Scientist: The target is a probable CcdB toxin from Betaproteobacteria: MCTLSIPRPGEVVKAWMPETEEVCSPGRKFRPVFVVATDDRNGRTEVLCVYGTSQHIDRIGRGEFVVSCSDLPLEKPTKFSFRKMFWLPLDKTYFTDYEQQVSFGNLPVKYRRMLAFAAKEAGLG

The starting design is a 73-residue minibinder: QSDPLGLGMTFEEVVALSSADKTEVLSRAGIAAYDFLDAYKEQYGDSKEYKDLLAEVEEGAKEDDKFVKKLLN

Co-folded model of the target and the binder:
Amino acid sequence: MCTLSIPRPGEVVKAWMPETEEVCSPGRKFRPVFVVATDDRNGRTEVLCVYGTSQHIDRIGRGEFVVSCSDLPLEKPTKFSFRKMFWLPLDKTYFTDYEQQVSFGNLPVKYRRMLAFAAKEAGLG
Amino acid sequence: QSDPLGLGMTFEEVVALSSADKTEVLSRAGIAAYDFLDAYKEQYGDSKEYKDLLAEVEEGAKEDDKFVKKLLN
């Protein structure tokens, strides 16, 4: 049984992240998420994930930022929302597709001001 | 003259913004804020308004770097 690689803070990976925290099961899409933290919680490793979507990237709302697919190997420009941020269990049902984990690497340092502004808009500082 | 950096604003328009809107525009621009200022340096570089904007961009970048390191650590 292979142990899953633990995503690092600042990494963009894929997960079956549901649309809302109230959904207690994997979402319907294996989508980009931005990793903020990891911790041992509820007897398991959990990952604090920020929801990513490629839809409506031209509309940047409160707590949102967009990452270009020229800066990470994303398939499309992706919008992340700190207003959709919650813990997911680090297991195969959430973090693998066909038992494969996907990482796009670390968010480049050029995004730090955008990241800080979006996080602060969402109340994280 | 066109906006080569995609901020959609001239130097005078940025200077005229409220303090809160100025902070938002410069923060969302990220590294492009430096390119914006470089484009206007010849015309406005000796002005108080230019020096104030550059100082704001430099100080904000330092503060945001510390914030992000703490957030992701």

How does it sit?

Colleague: Structures and binding changes alike are computed here, not measured in a lab. Binder helix 2 lies against target Phe117, with binder Arg28 pairing with target Glu121. On helix 4, Asp64 and Asp65 meet the target's basic Arg112, Arg113 and Lys120. Binder Phe67, Val68, Leu71 and Leu72 cover a mostly nonpolar patch that includes target Phe34, Val36, Leu115 and Ala116.

Scientist: What does the binder mutation L71W do? Leu71 rests on target Val36.

Colleague: It scores level with the parent, the best design so far, and is not kept. Tryptophan also reaches target Phe82, Leu115 and Ala119, so there seems to be room for bulk but no reward.

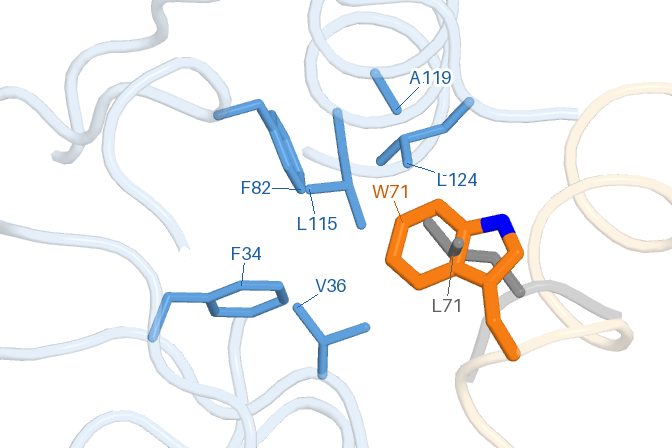
L71W near target Val36, Phe82 and Leu115, with the old side chain gray, the new one orange and target residues blue. These views use one predicted model apiece and draw its polar contacts as dashes; only those that persist from model to model count as bonds in the text.

Scientist: And D64N/L72F? Asp64 forms salt bridges with target Arg113 and Lys120, while Leu72 sits against target Pro9, Phe34 and Val36.

Colleague: The predicted effect is strongly negative, with no reliable placement of the binder. Lost charge pairing or crowding by the ring could each be responsible.

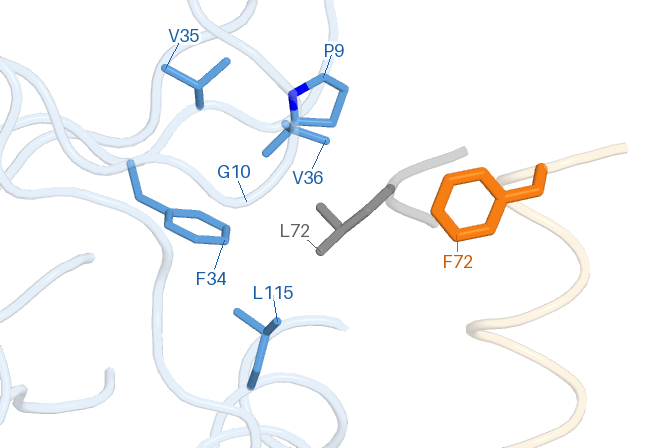
L72F overlaid on the parent's pose, near target Pro9, Phe34 and Val36.

Scientist: Take G30F/K69R. Gly30, in a loop, grazes target Arg113, and Lys69 lies near the similarly charged target Arg112.

Colleague: That scores far below the parent, and the pose is uncertain. The loop may need glycine's flexibility, and arginine retains the positive charge, but their effects cannot be separated.

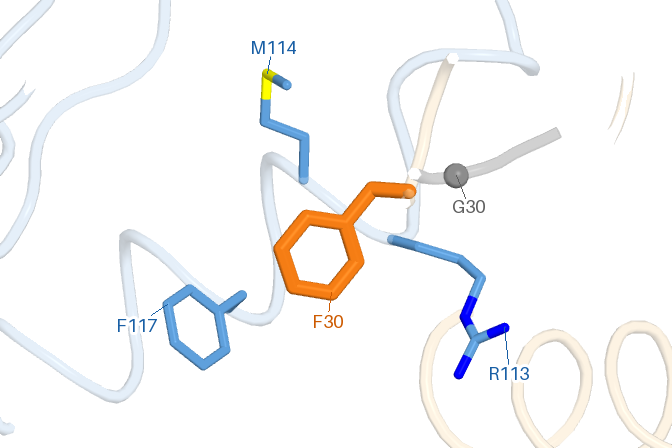
G30F beside target Arg113, Met114 and Phe117.

Scientist: What about D64R/K69L, changing that same lysine and the aspartate paired with target Arg113 and Lys120?

Colleague: The predicted effect is large and negative. No dependable pose emerges, plausibly because arginine brings positive charge to an already basic surface, though the leucine may contribute.

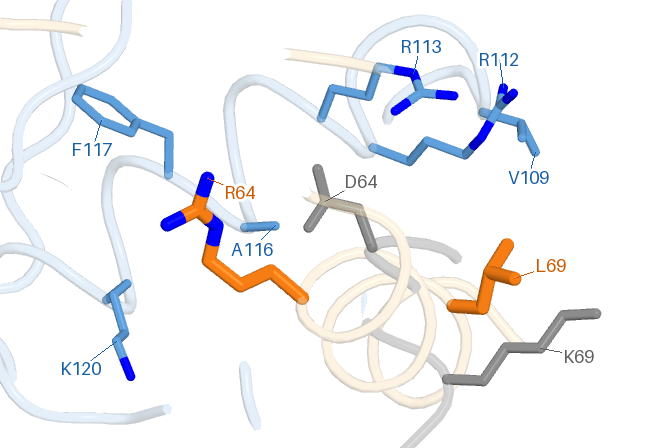
D64R/K69L with target Arg112, Arg113 and Lys120.

Scientist: How does A29S fare? Ala29, on helix 2, has no consistent target contact.

Colleague: It scores far above the parent and takes its place. Serine only brushes target Ile60, but binder Arg28 gains a hydrogen bond to the backbone of target Gly61, and binder Thr23 settles against target Arg113 and Phe117. Some contacts go, including binder Asp64's bridge to target Lys120. The benefit probably comes indirectly, through how helix 2 sits.

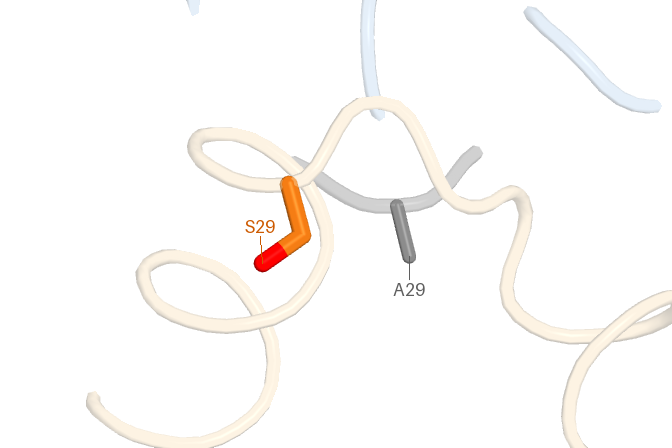
A29S, with the earlier binder overlaid on the new pose.

Scientist: With Ser29 in place, what of D35Q/D64W? Asp35, on helix 3, pairs with target Lys110 near target Asp71; Asp64 pairs with target Arg113.

Colleague: This falls far below the parent and cannot be placed with confidence. Removing two acids facing basic residues is a likely cause, perhaps alongside tryptophan's bulk.

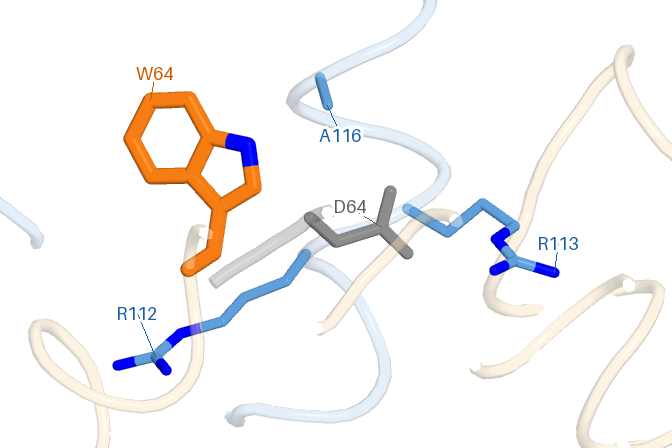
D64W overlaid on the parent's pose, near target Arg112, Arg113 and Ala116.

Scientist: And E56I/L71Q? Glu56, on helix 4, skims target Arg113, while Leu71 now touches target Val36, Phe82 and Leu124.

Colleague: The predicted effect is sharply negative, leaving no convincing pose. Polar glutamine may suit that greasy patch poorly, although the trial does not isolate it.

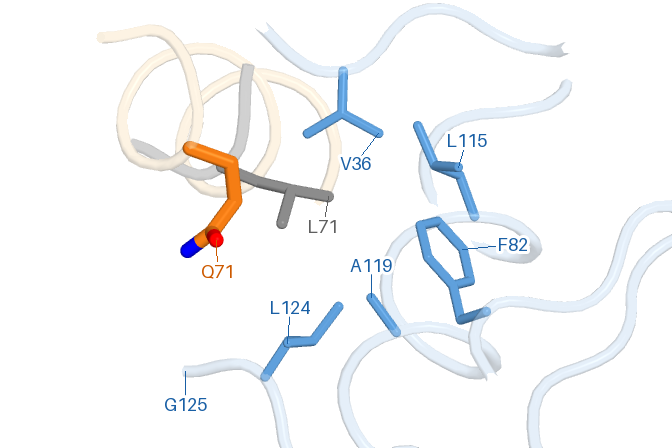
L71Q overlaid on the parent's pose, near target Val36, Phe82 and Leu124.

Scientist: What happens with L72W, where leucine meets target Pro9, Phe34 and Val36?

Colleague: It scores far below the parent. Tryptophan adds target Gly10 and Leu115 to those contacts, but binder Leu71 loses target Val36 and Phe82. The large ring seems to fit at its neighbour's expense.

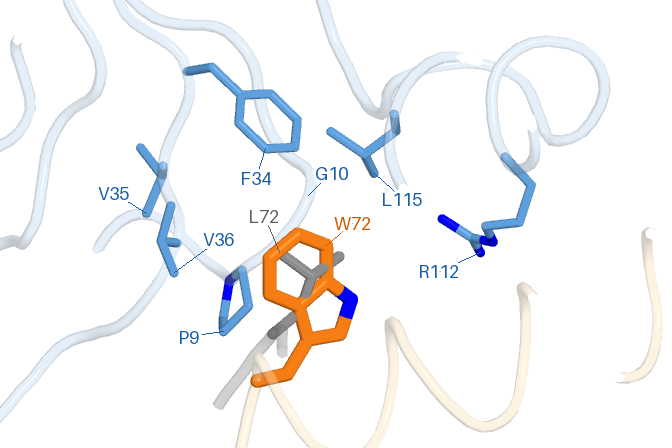
L72W among target Pro9, Phe34, Val36 and Leu115.

Scientist: Consider T23Q. Thr23, on helix 2, leans on target Arg113 and Phe117.

Colleague: The predicted effect is neutral, so threonine stays. Glutamine touches the same two residues, suggesting that either polar side chain can serve.

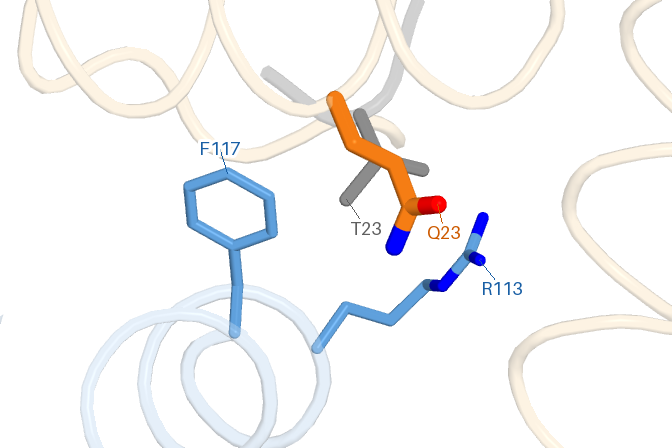
T23Q beside target Arg113 and Phe117.

Scientist: How about E58N/D65N on helix 4? Glu58 has no regular target partner, and Asp65 forms a salt bridge with target Arg112.

Colleague: The predicted effect is positive, and both mutations carry forward. Binder Asn65 hydrogen-bonds to target Arg112, so a neutral partner apparently suffices there. The contacts do not explain the gain, and either mutation could supply it.

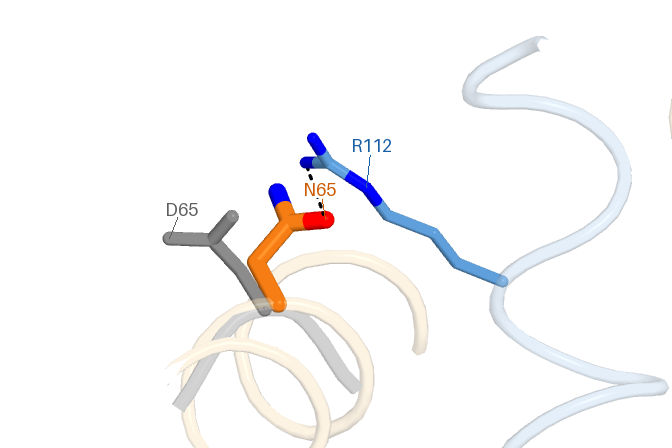
D65N beside target Arg112.

Scientist: What does A32P/D38E do? Ala32, in the loop before helix 3, touches target Lys110; Asp38, within that helix, makes no lasting contact.

Colleague: It lands far below the parent, without a trustworthy pose. Proline restricts the backbone and glutamate lengthens a side chain, but the contacts single out neither.

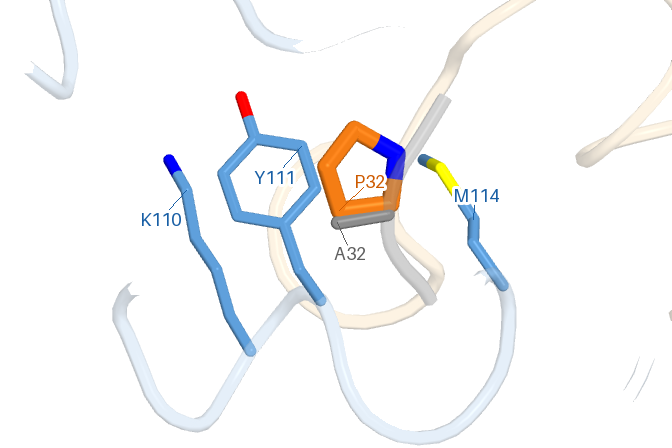
A32P overlaid on the parent's pose, near target Lys110, Tyr111 and Met114.

Scientist: And E56Y/V57E? Glu56 lightly touches target Arg113, which hydrogen-bonds to the backbone of binder Val57.

Colleague: The predicted effect is strongly negative. Tyrosine hydrogen-bonds to that arginine and glutamate forms a salt bridge with it, yet binder Asp64 loses its packing against target Arg112, and binder Leu72 leaves target Pro9. The new partners may pull helix 4 from a better seat.

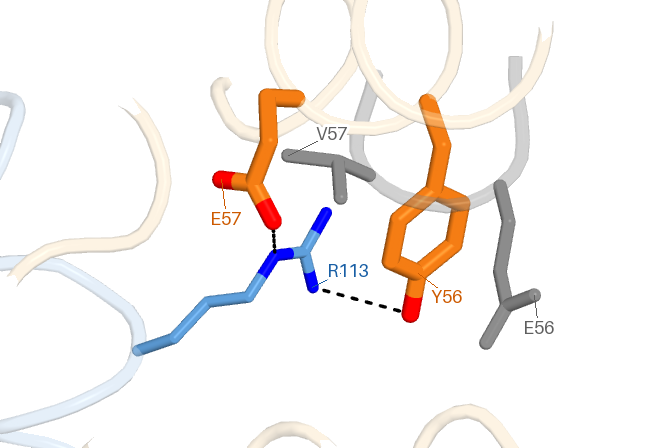
E56Y/V57E around target Arg113.

Scientist: Take V68I/L72I. Val68 lies against target Arg112 and Leu115, and Leu72 against target Pro9, Phe34 and Val36.

Colleague: The pair scores far below the parent. The pose changes, with binder Ile68 on target Val36, Phe82, Met85 and Leu124, and binder Ile72 on target Ala116. Both remain hydrophobic, so shape probably matters too.

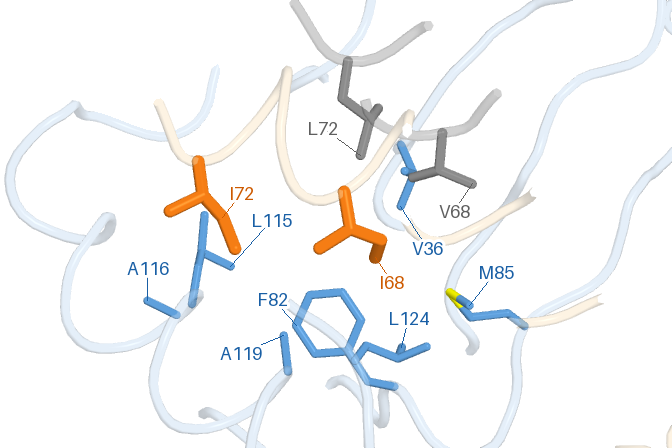
V68I/L72I near target Val36, Phe82 and Ala116, with the parent overlaid on the new pose.

Scientist: What about P4E? Pro4 sits in a loop without a stable target contact.

Colleague: Its predicted effect is large and negative, and the binder's position becomes uncertain. Contacts offer no explanation; proline might support the binder's own structure.

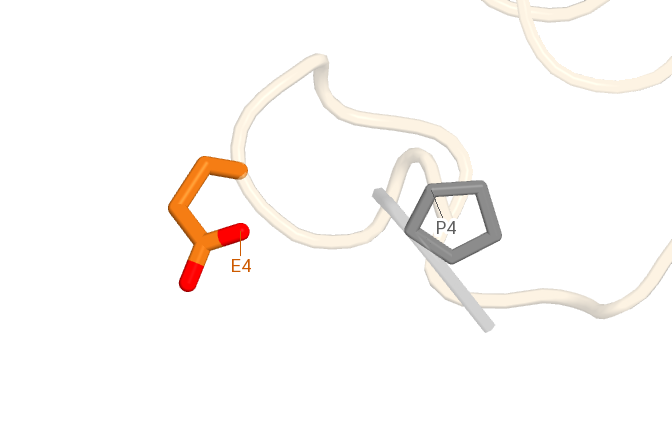
P4E, with the variant overlaid on the parent's pose.

Scientist: How does E24I/E56K fare? Glu24, on helix 2, rests on target Phe117, and Glu56 grazes target Arg113.

Colleague: It scores far below the parent. The binder sits differently, and neither new residue holds a target contact. Losing two acids and adding a base may be unfavorable beside this basic target helix.

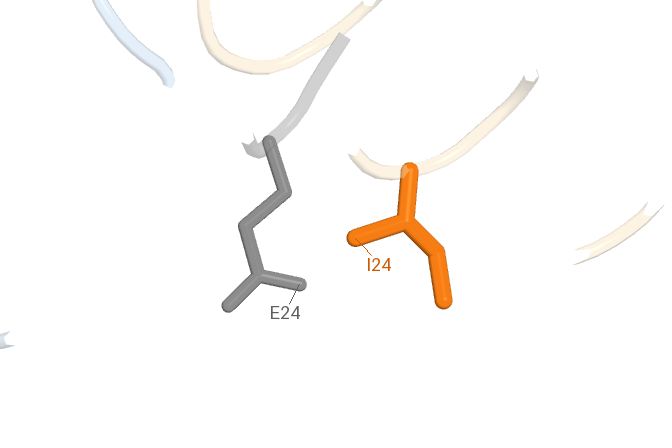
E24I, with the parent overlaid on the new pose.

Scientist: And N65T/L71A? Asn65 hydrogen-bonds to target Arg112, while Leu71 contacts target Phe82 and Leu124.

Colleague: The predicted effect is heavily negative, with no reliable pose. Alanine may cover too little nonpolar surface, or threonine may miss the hydrogen bond.

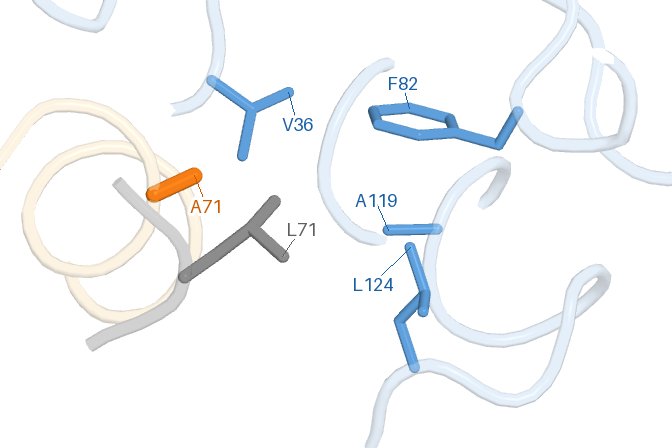
L71A overlaid on the parent's pose, near target Phe82 and Leu124.

Scientist: Consider R28A/D64S. Binder Arg28 engages target Glu121 and the backbone of target Gly61; binder Asp64 lies against target Arg112 and pairs with target Arg113.

Colleague: This scores far below the parent. The binder relocates, its Ala28 brushing target Pro18, Arg28 and Tyr94, and its Ser64 hydrogen-bonding to target Trp87. The two salt bridges probably help set its orientation, though their separate roles are unresolved.

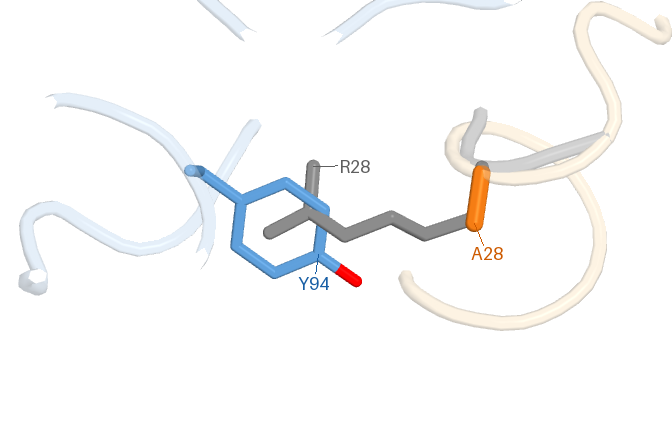
R28A near target Tyr94, with the parent overlaid on the new pose.

Scientist: What does A32P/A33P do? Ala32 touches target Lys110, and Ala33, starting helix 3, just reaches target Arg113.

Colleague: It scores above the parent, and both mutations are kept. Binder Pro32 nestles against target Lys110, Tyr111 and Met114. Binder Pro33 meets target Arg113, which gains a hydrogen bond from binder Thr23. The rings may stiffen this junction while adding contact surface. Since A32P also appeared in the much poorer pairing with D38E, it cannot take the credit alone.

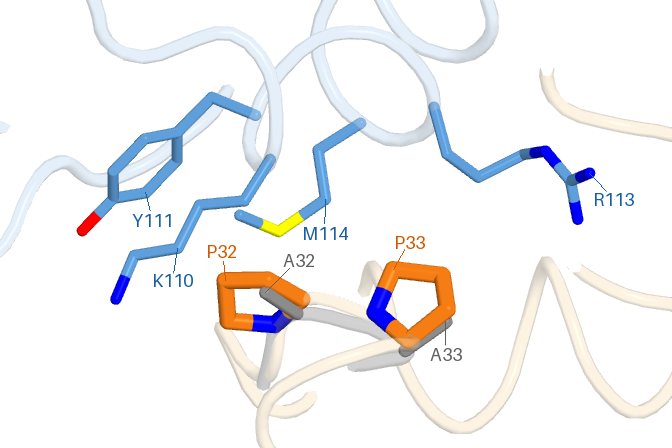
A32P/A33P with target Lys110, Tyr111, Arg113 and Met114.

Scientist: And S27Q/V57A? Ser27, on helix 2, lies against target Phe117, while Val57 now only skims target Arg113.

Colleague: The predicted effect is strongly negative. Glutamine keeps that packing and hydrogen-bonds to the backbones of target Glu64 and Met114. Alanine still grazes target Arg113, but binder Thr23 loses its hydrogen bond there. The longer side chain may displace helix 2, or alanine may weaken the binder's internal packing.

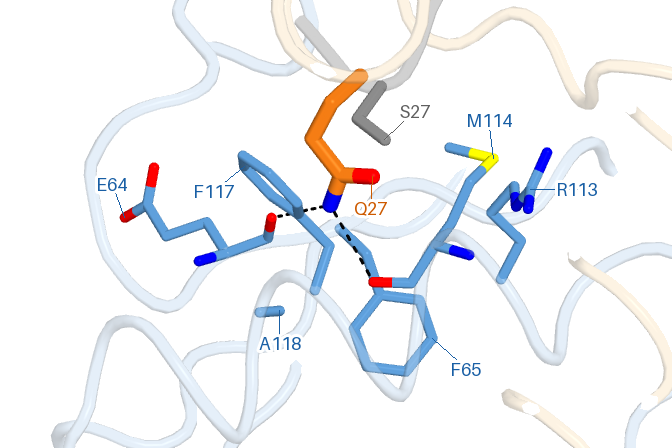
S27Q near target Glu64, Met114 and Phe117.

Scientist: Which design is best overall?

Colleague: The one carrying A29S/A32P/A33P/E58N/D65N, which scores far above the start and has a confidently predicted interface: QSDPLGLGMTFEEVVALSSADKTEVLSRSGIPPYDFLDAYKEQYGDSKEYKDLLAEVNEGAKEDNKFVKKLLN

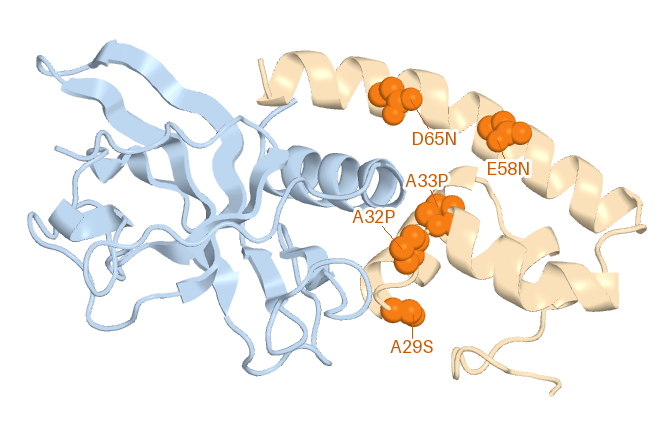
The whole final complex, with the target pale blue, the binder pale orange and side chains that differ from the start as orange spheres.

Scientist: So what does this target want from a binder?

Colleague: The predictions favor complementary charges along its helix: binder Asp35 at target Lys110, binder Asp64 at target Arg113, and binder Arg28 at target Glu121. Neutral Asn65 on the binder suffices for target Arg112. They also favor binder Thr23, Glu24 and Ser27 around target Phe117, the proline pair at binder positions 32 and 33, and serine at 29, the only gain traced to one mutation.

On helix 4, they favor hydrophobic Phe67, Val68, Leu71 and Leu72 over the target's nonpolar patch. Position 71 tolerates tryptophan, whereas 72 does best with leucine. They argue against replacing Pro4 and, from paired mutations only, against removing Asp64 or making position 71 small or polar. Extra contacts are a poor guide to predicted binding when they come at the cost of existing ones.